Minibinder variants against a Morganellaceae KTSC domain

A valine on a helix of the target, a KTSC domain-containing protein from Morganellaceae, sits in the middle of the binding site, with lysines and an arginine nearby. The binder is a 94-residue minibinder. Every structure and every change in binding described here is computed, and none is measured.

Target sequence: MFKHHVNSPNIYTIGYDNETKVLEINFISNRTIKYINVPLINYQRLTVAKDKEHYIEKYINNKYLKIKDC

Starting binder sequence: SLSTWEKVFLRAYELLTPLHKRELPDDDDGISEDYAMEYFRIVFSKLGIKSEEDKAYFVVYNLYPIFFPGLSEKEVEESTKKTFKLLYGEVLNQ

Computed backbone of the complex, before any changes:
Amino acid sequence: MFKHHVNSPNIYTIGYDNETKVLEINFISNRTIKYINVPLINYQRLTVAKDKEHYIEKYINNKYLKIKDC
Amino acid sequence: SLSTWEKVFLRAYELLTPLHKRELPDDDDGISEDYAMEYFRIVFSKLGIKSEEDKAYFVVYNLYPIFFPGLSEKEVEESTKKTFKLLYGEVLNQ
């Protein structure tokens, strides 16, 4: 998992695994959400977006399934 | 002073930003220059890309789909070759 810190009001780190296509969002609130089958380009665009929360809402949250903790 | 790939990044960002902004919805603030440059620094470190030429090519190749997500893979490759040749040549002649 390739993780990095971001400058965002609510997001602490963004992680991505290009082999598994899993996108991980770690929020400052200590919540973690994982999305599956996320293309590399969507991770790249999220990382460089000025407003990452808006990007997730518009392009990620309703397009890709969330991973449930088992 | 800036490295060769950083100079190519800034020139590519300057070239592509006006075109990108024409396609943005009003509620989309677009892409941050600083976030994009930091992203590439992290990626080069993680992937072990060391050559300035390879870094510069990687930058242009990835900026195209970032700015224009509707481009086909072939369009990205063709555009990248043209832009890289132009900008890398300019930077080397400084």

The valine is target V48. The binder meets it with I31 and S32 from a loop and Y35, A36 and Y39 from helix 2, while binder helix 3 lies against target I41, Q44 and R45. All mutations are in the binder, and each variant is compared with the parent sequence, the best design up to that point.

I31V, in the loop, leaves predicted binding about the same. Valine is one carbon smaller than isoleucine and still rests on target V48, although binder D29 and G30 lose their backbone hydrogen bonds to target K50. The parent sequence stays as it is.

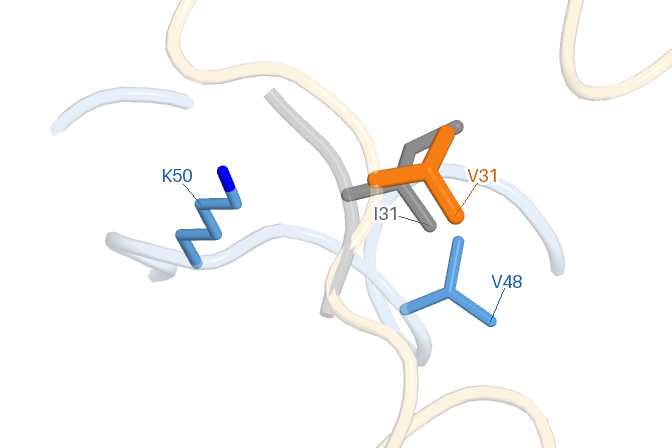
I31V beside target V48 and K50, with the old side chain in gray, the new one in orange and target residues in blue. In every panel, a dashed line is a polar contact in that particular model; the text follows the consensus of the predictions, so the two can differ.

S32W is predicted to bind far more weakly. The loop serine lies against target K50 and forms a backbone-to-backbone hydrogen bond with target V48. The variant has no reliable pose, but such a close approach probably leaves no room for tryptophan. S32 stays.

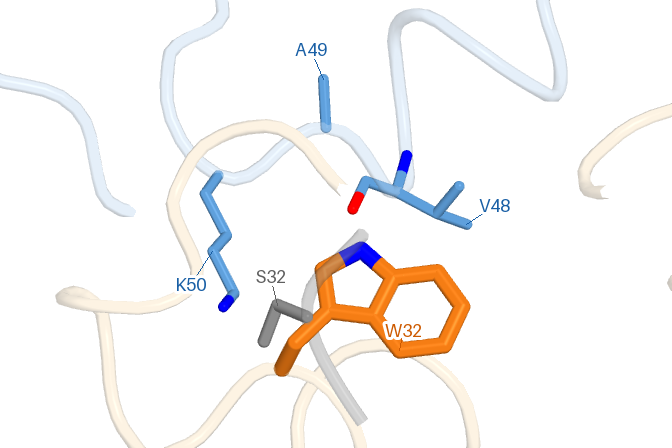
S32W laid onto the parent pose, with target V48, A49 and K50.

With I66K, in helix 3, the design is predicted to bind more weakly, and the mutation is dropped. I66 leans on target Q44 and has a backbone hydrogen bond to target R45. The variant cannot be placed with confidence, so repulsion between lysine and that arginine is only a possible cause.

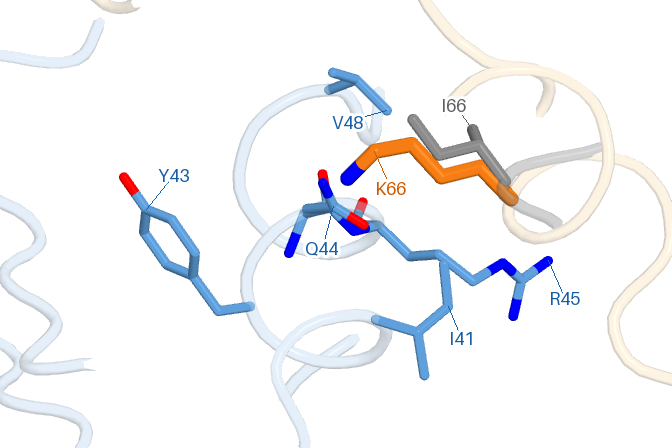
I66K laid onto the parent pose, with target I41, Y43, Q44, R45 and V48.

The loop variant D27N is predicted to bind more weakly. D27 forms a salt bridge with target K58 and meets target H54 through packing and a backbone hydrogen bond. Asparagine keeps the shape without the charge, which suggests that the charge matters, though the new pose is uncertain. D27 is retained.

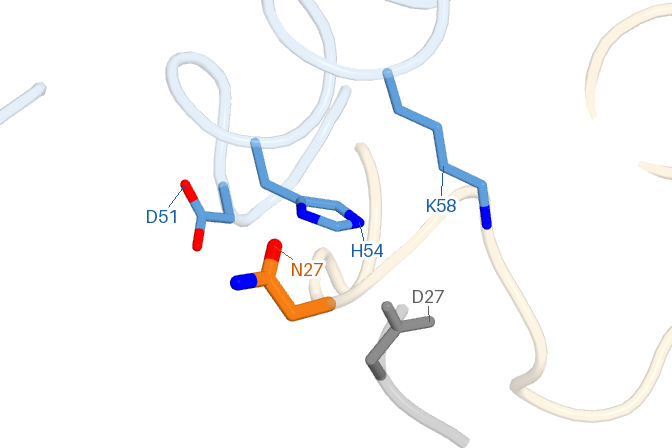
D27N laid onto the parent pose, with target D51, H54 and K58.

D29F, in the same loop, is predicted to bind far more tightly. The aspartate contacts target K50 but sits near the like charge of target D51. Phenylalanine instead settles against target R45, V48, A49 and Y55, plausibly removing a repulsion while burying nonpolar surface. Binder D27 trades its bonds to target H54 and K58 for a salt bridge with target R45 and a hydrogen bond to target Y59, and binder D28 gains a hydrogen bond to target H54. This variant becomes the parent sequence.

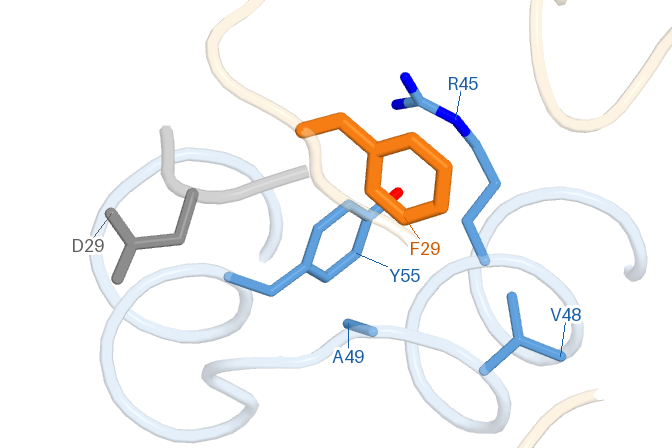
D29F with target R45, V48, A49 and Y55, the previous binder laid onto the new pose.

A36L, in helix 2, gives a design predicted to bind far more weakly. The alanine methyl sits directly on target V48. No dependable pose emerges for leucine, whose bulk may hold the helix off the target. A36 stays.

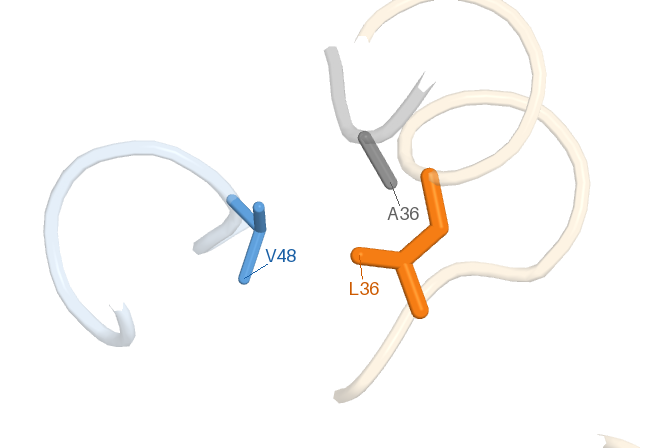
A36L beside target V48.

With D27L, the binder is predicted to bind far more weakly. Leucine can supply neither the salt bridge to target R45 nor the side-chain polarity suited to target Y59. The variant's placement is unresolved, but together with D27N it points to a need for an acid here, and D27 is kept.

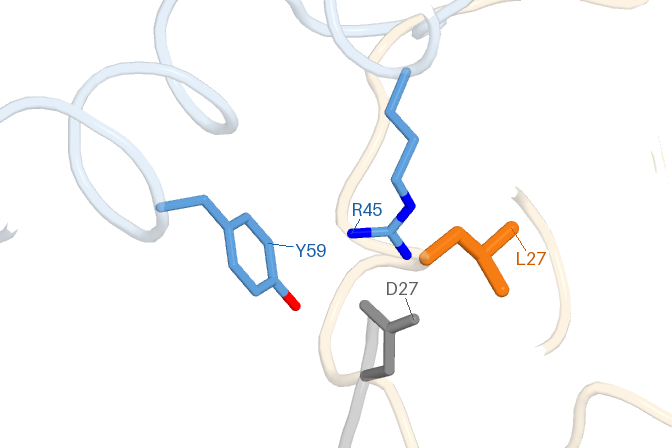
D27L laid onto the parent pose, with target R45 and Y59.

I31V/Y35D is predicted to bind more tightly. In helix 2, Y35 spreads over target N7, V48, A49, K50 and K52 and hydrogen bonds to the N7 backbone. D35 keeps the V48 contact and forms a salt bridge with target K52. V31 stays on target V48, which binder I66 now also reaches. The new charge pair is a plausible cause, since I31V alone makes little difference in the starting design, but neither mutation is isolated on this parent sequence. Both are carried forward.

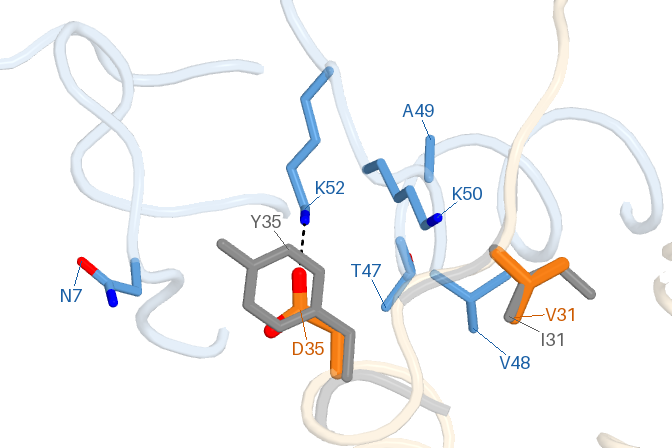
I31V/Y35D with target N7, T47, V48, A49, K50 and K52.

The I66T variant is predicted to bind more weakly and is set aside. Threonine preserves the backbone hydrogen bond to target R45 but gives up the packing against target Q44, R45 and V48, and binder D35 also comes off V48. The smaller, more polar side chain seems unable to fill the space.

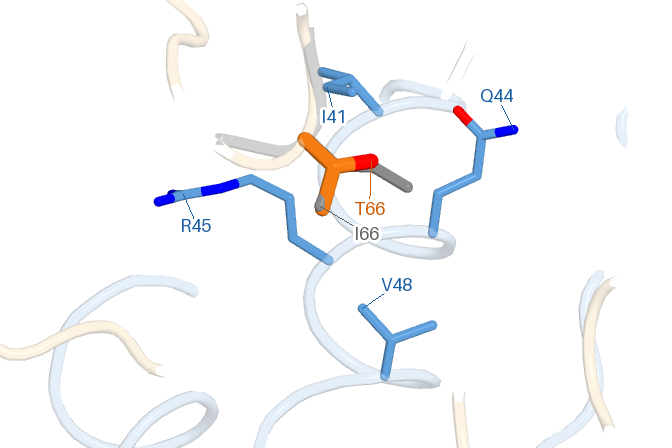
I66T with target I41, Q44, R45 and V48.

I66L, at the same position, is predicted to bind more weakly. Leucine keeps the same target partners as isoleucine, so its own contacts do not explain the result. Binder N62 loses its hydrogen bond to target Q44, perhaps because the different branching nudges helix 3. I66 stays.

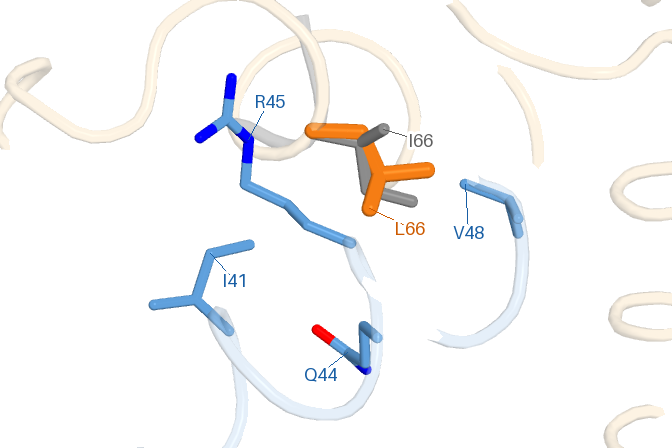
I66L with target I41, Q44, R45 and V48.

For P65K, in helix 3, predicted binding is essentially unchanged. Proline only grazes target I41 and R45, and lysine only brushes I41, as might be expected at the rim of an interface. Elsewhere, binder D28 exchanges a salt bridge with target K58 for a backbone hydrogen bond to target Y59. The parent sequence keeps P65.

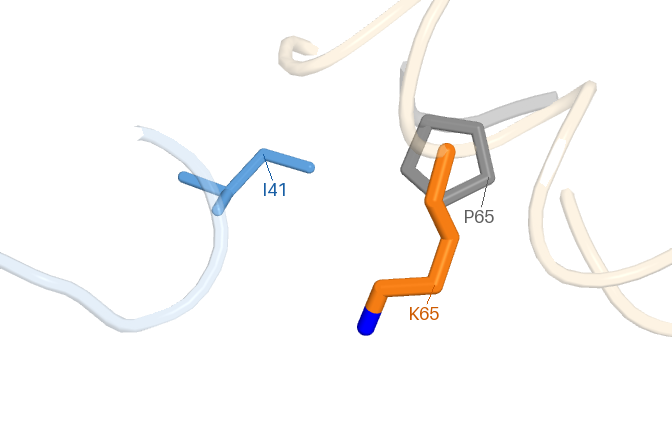
P65K beside target I41.

F29D restores the starting residue and is predicted to bind more weakly. The ring's packing against target R45, A49 and Y55 disappears, and the aspartate, though hydrogen bonded to target H54, again lies next to target D51. Binder D27 loses its bond to target Y59, and binder D28 lets go of H54. This supports the earlier reading of the position, and F29 remains.

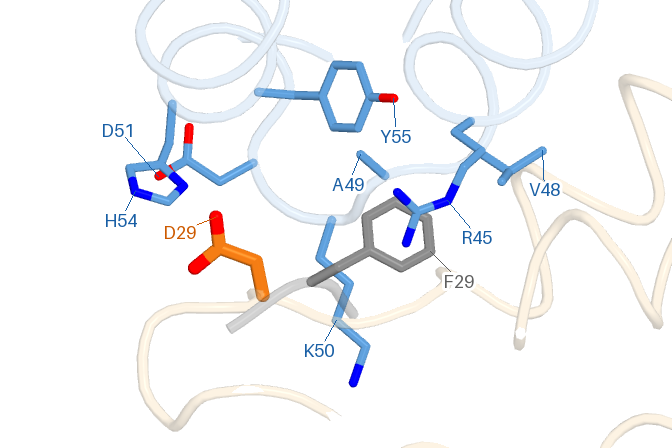
F29D with target R45, V48, A49, K50, D51, H54 and Y55.

With G30E, in the loop, the design is predicted to bind more tightly. Glutamate keeps glycine's main-chain hydrogen bond with target K50 and adds a side chain that lies along that lysine, while binder P65 settles onto target I41. The added packing may explain the gain, and opposite charges could help, although no salt bridge is modelled. E30 joins the parent sequence.

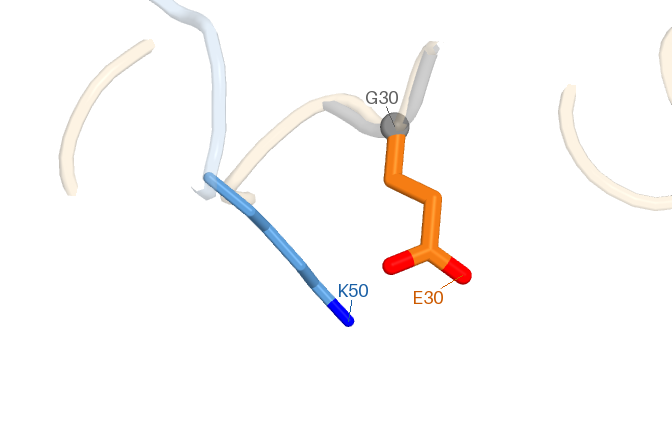
G30E beside target K50.

A36V is predicted to bind far more weakly. Valine still touches target V48, but binder V31 loses that residue, binder S32 loses its packing on target K50, and binder Y39 leaves target Y43. A new backbone hydrogen bond from binder D26 to target K58 does not compensate. As with leucine, extra bulk appears to wedge the surfaces apart, and alanine stays.

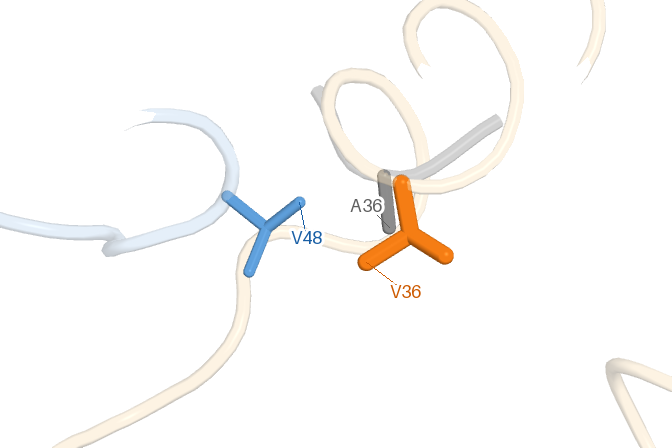
A36V beside target V48.

The loop mutation V31Q yields a variant predicted to bind far more weakly. Glutamine still reaches target V48, but binder I66 no longer does, and binder E30 stops packing against target K50, even as binder D28 gains contacts with target K58 and Y59. A polar amide probably fits poorly in a spot that accepts either isoleucine or valine. V31 is kept.

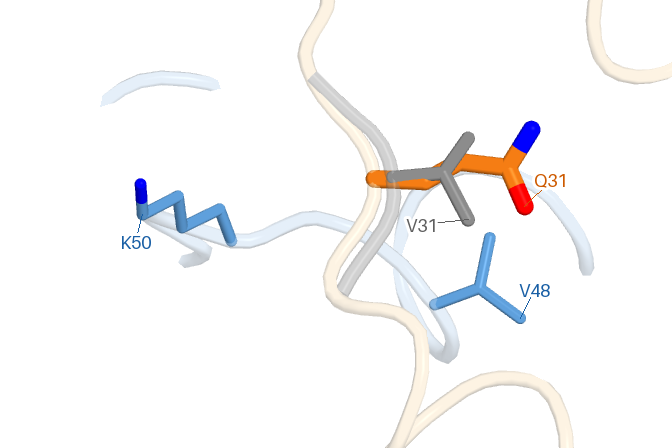
V31Q with target V48 and K50.

I42Q, in helix 2, is predicted to bind more weakly. Isoleucine rests on F2 and H4 of a target strand, whereas glutamine hardly meets either. Those rings seem better served by a nonpolar partner, and I42 stays.

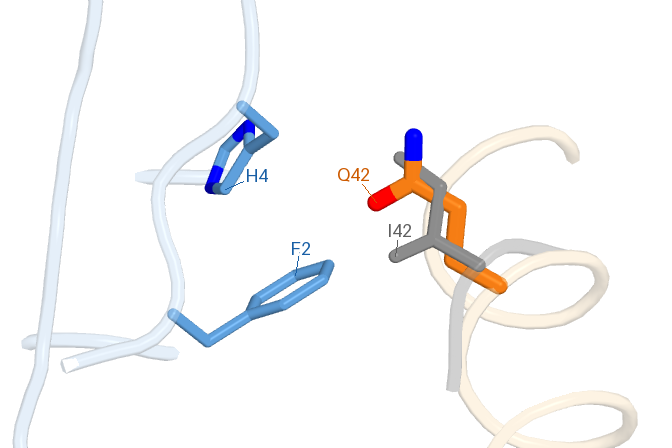
I42Q with target F2 and H4.

Y39R/I66V is predicted to bind far more weakly and is not carried forward. In helix 2, Y39 lies across target Y43, T47 and V48 and hydrogen bonds to target Q44. Arginine keeps T47 and V48 and reaches target H4, but loses Y43 and the hydrogen bond. In helix 3, V66 retains only the backbone bond to target R45. Binder D35, I42 and N62 also lose contacts, while binder D26 and D28 pick up target K58. Loosening around target Q44 may be responsible, but the effect cannot be assigned to either mutation.

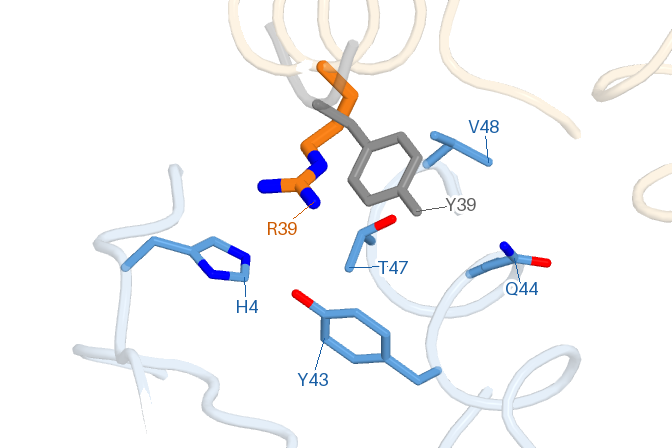
The Y39R mutation with target H4, Y43, Q44, T47 and V48.

The best design overall is D29F/G30E/I31V/Y35D, which has a confidently modelled interface and is predicted to bind far more tightly than the start.

Final binder sequence: SLSTWEKVFLRAYELLTPLHKRELPDDDFEVSEDDAMEYFRIVFSKLGIKSEEDKAYFVVYNLYPIFFPGLSEKEVEESTKKTFKLLYGEVLNQ

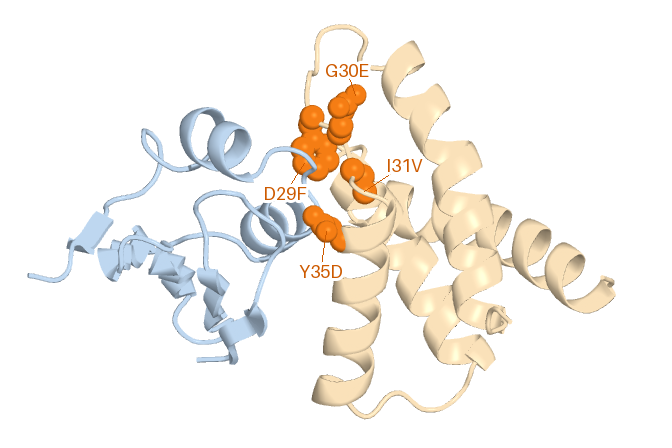
The final complex, with the target in pale blue, the binder in pale orange and side chains that differ from the start as orange spheres.

The predictions favor a snug, mostly nonpolar collar around target V48: valine or isoleucine at binder position 31, a small serine at 32, alanine at 36 and isoleucine at 66. They also favor phenylalanine at binder position 29 against target R45, A49 and Y55, and isoleucine at 42 against target F2 and H4. Binder Y39 and N62 hydrogen bond to target Q44, though neither is tested alone.

Around this core, the predictions favor acidic binder residues facing the target's basic ones, with D27 at R45, E30 at K50 and, less certainly, D35 at K52. They disfavor added bulk at binder positions 32 and 36, polar side chains at 31, 42 and 66, even leucine at 66, loss of the charge at 27, and an acid at 29 beside target D51.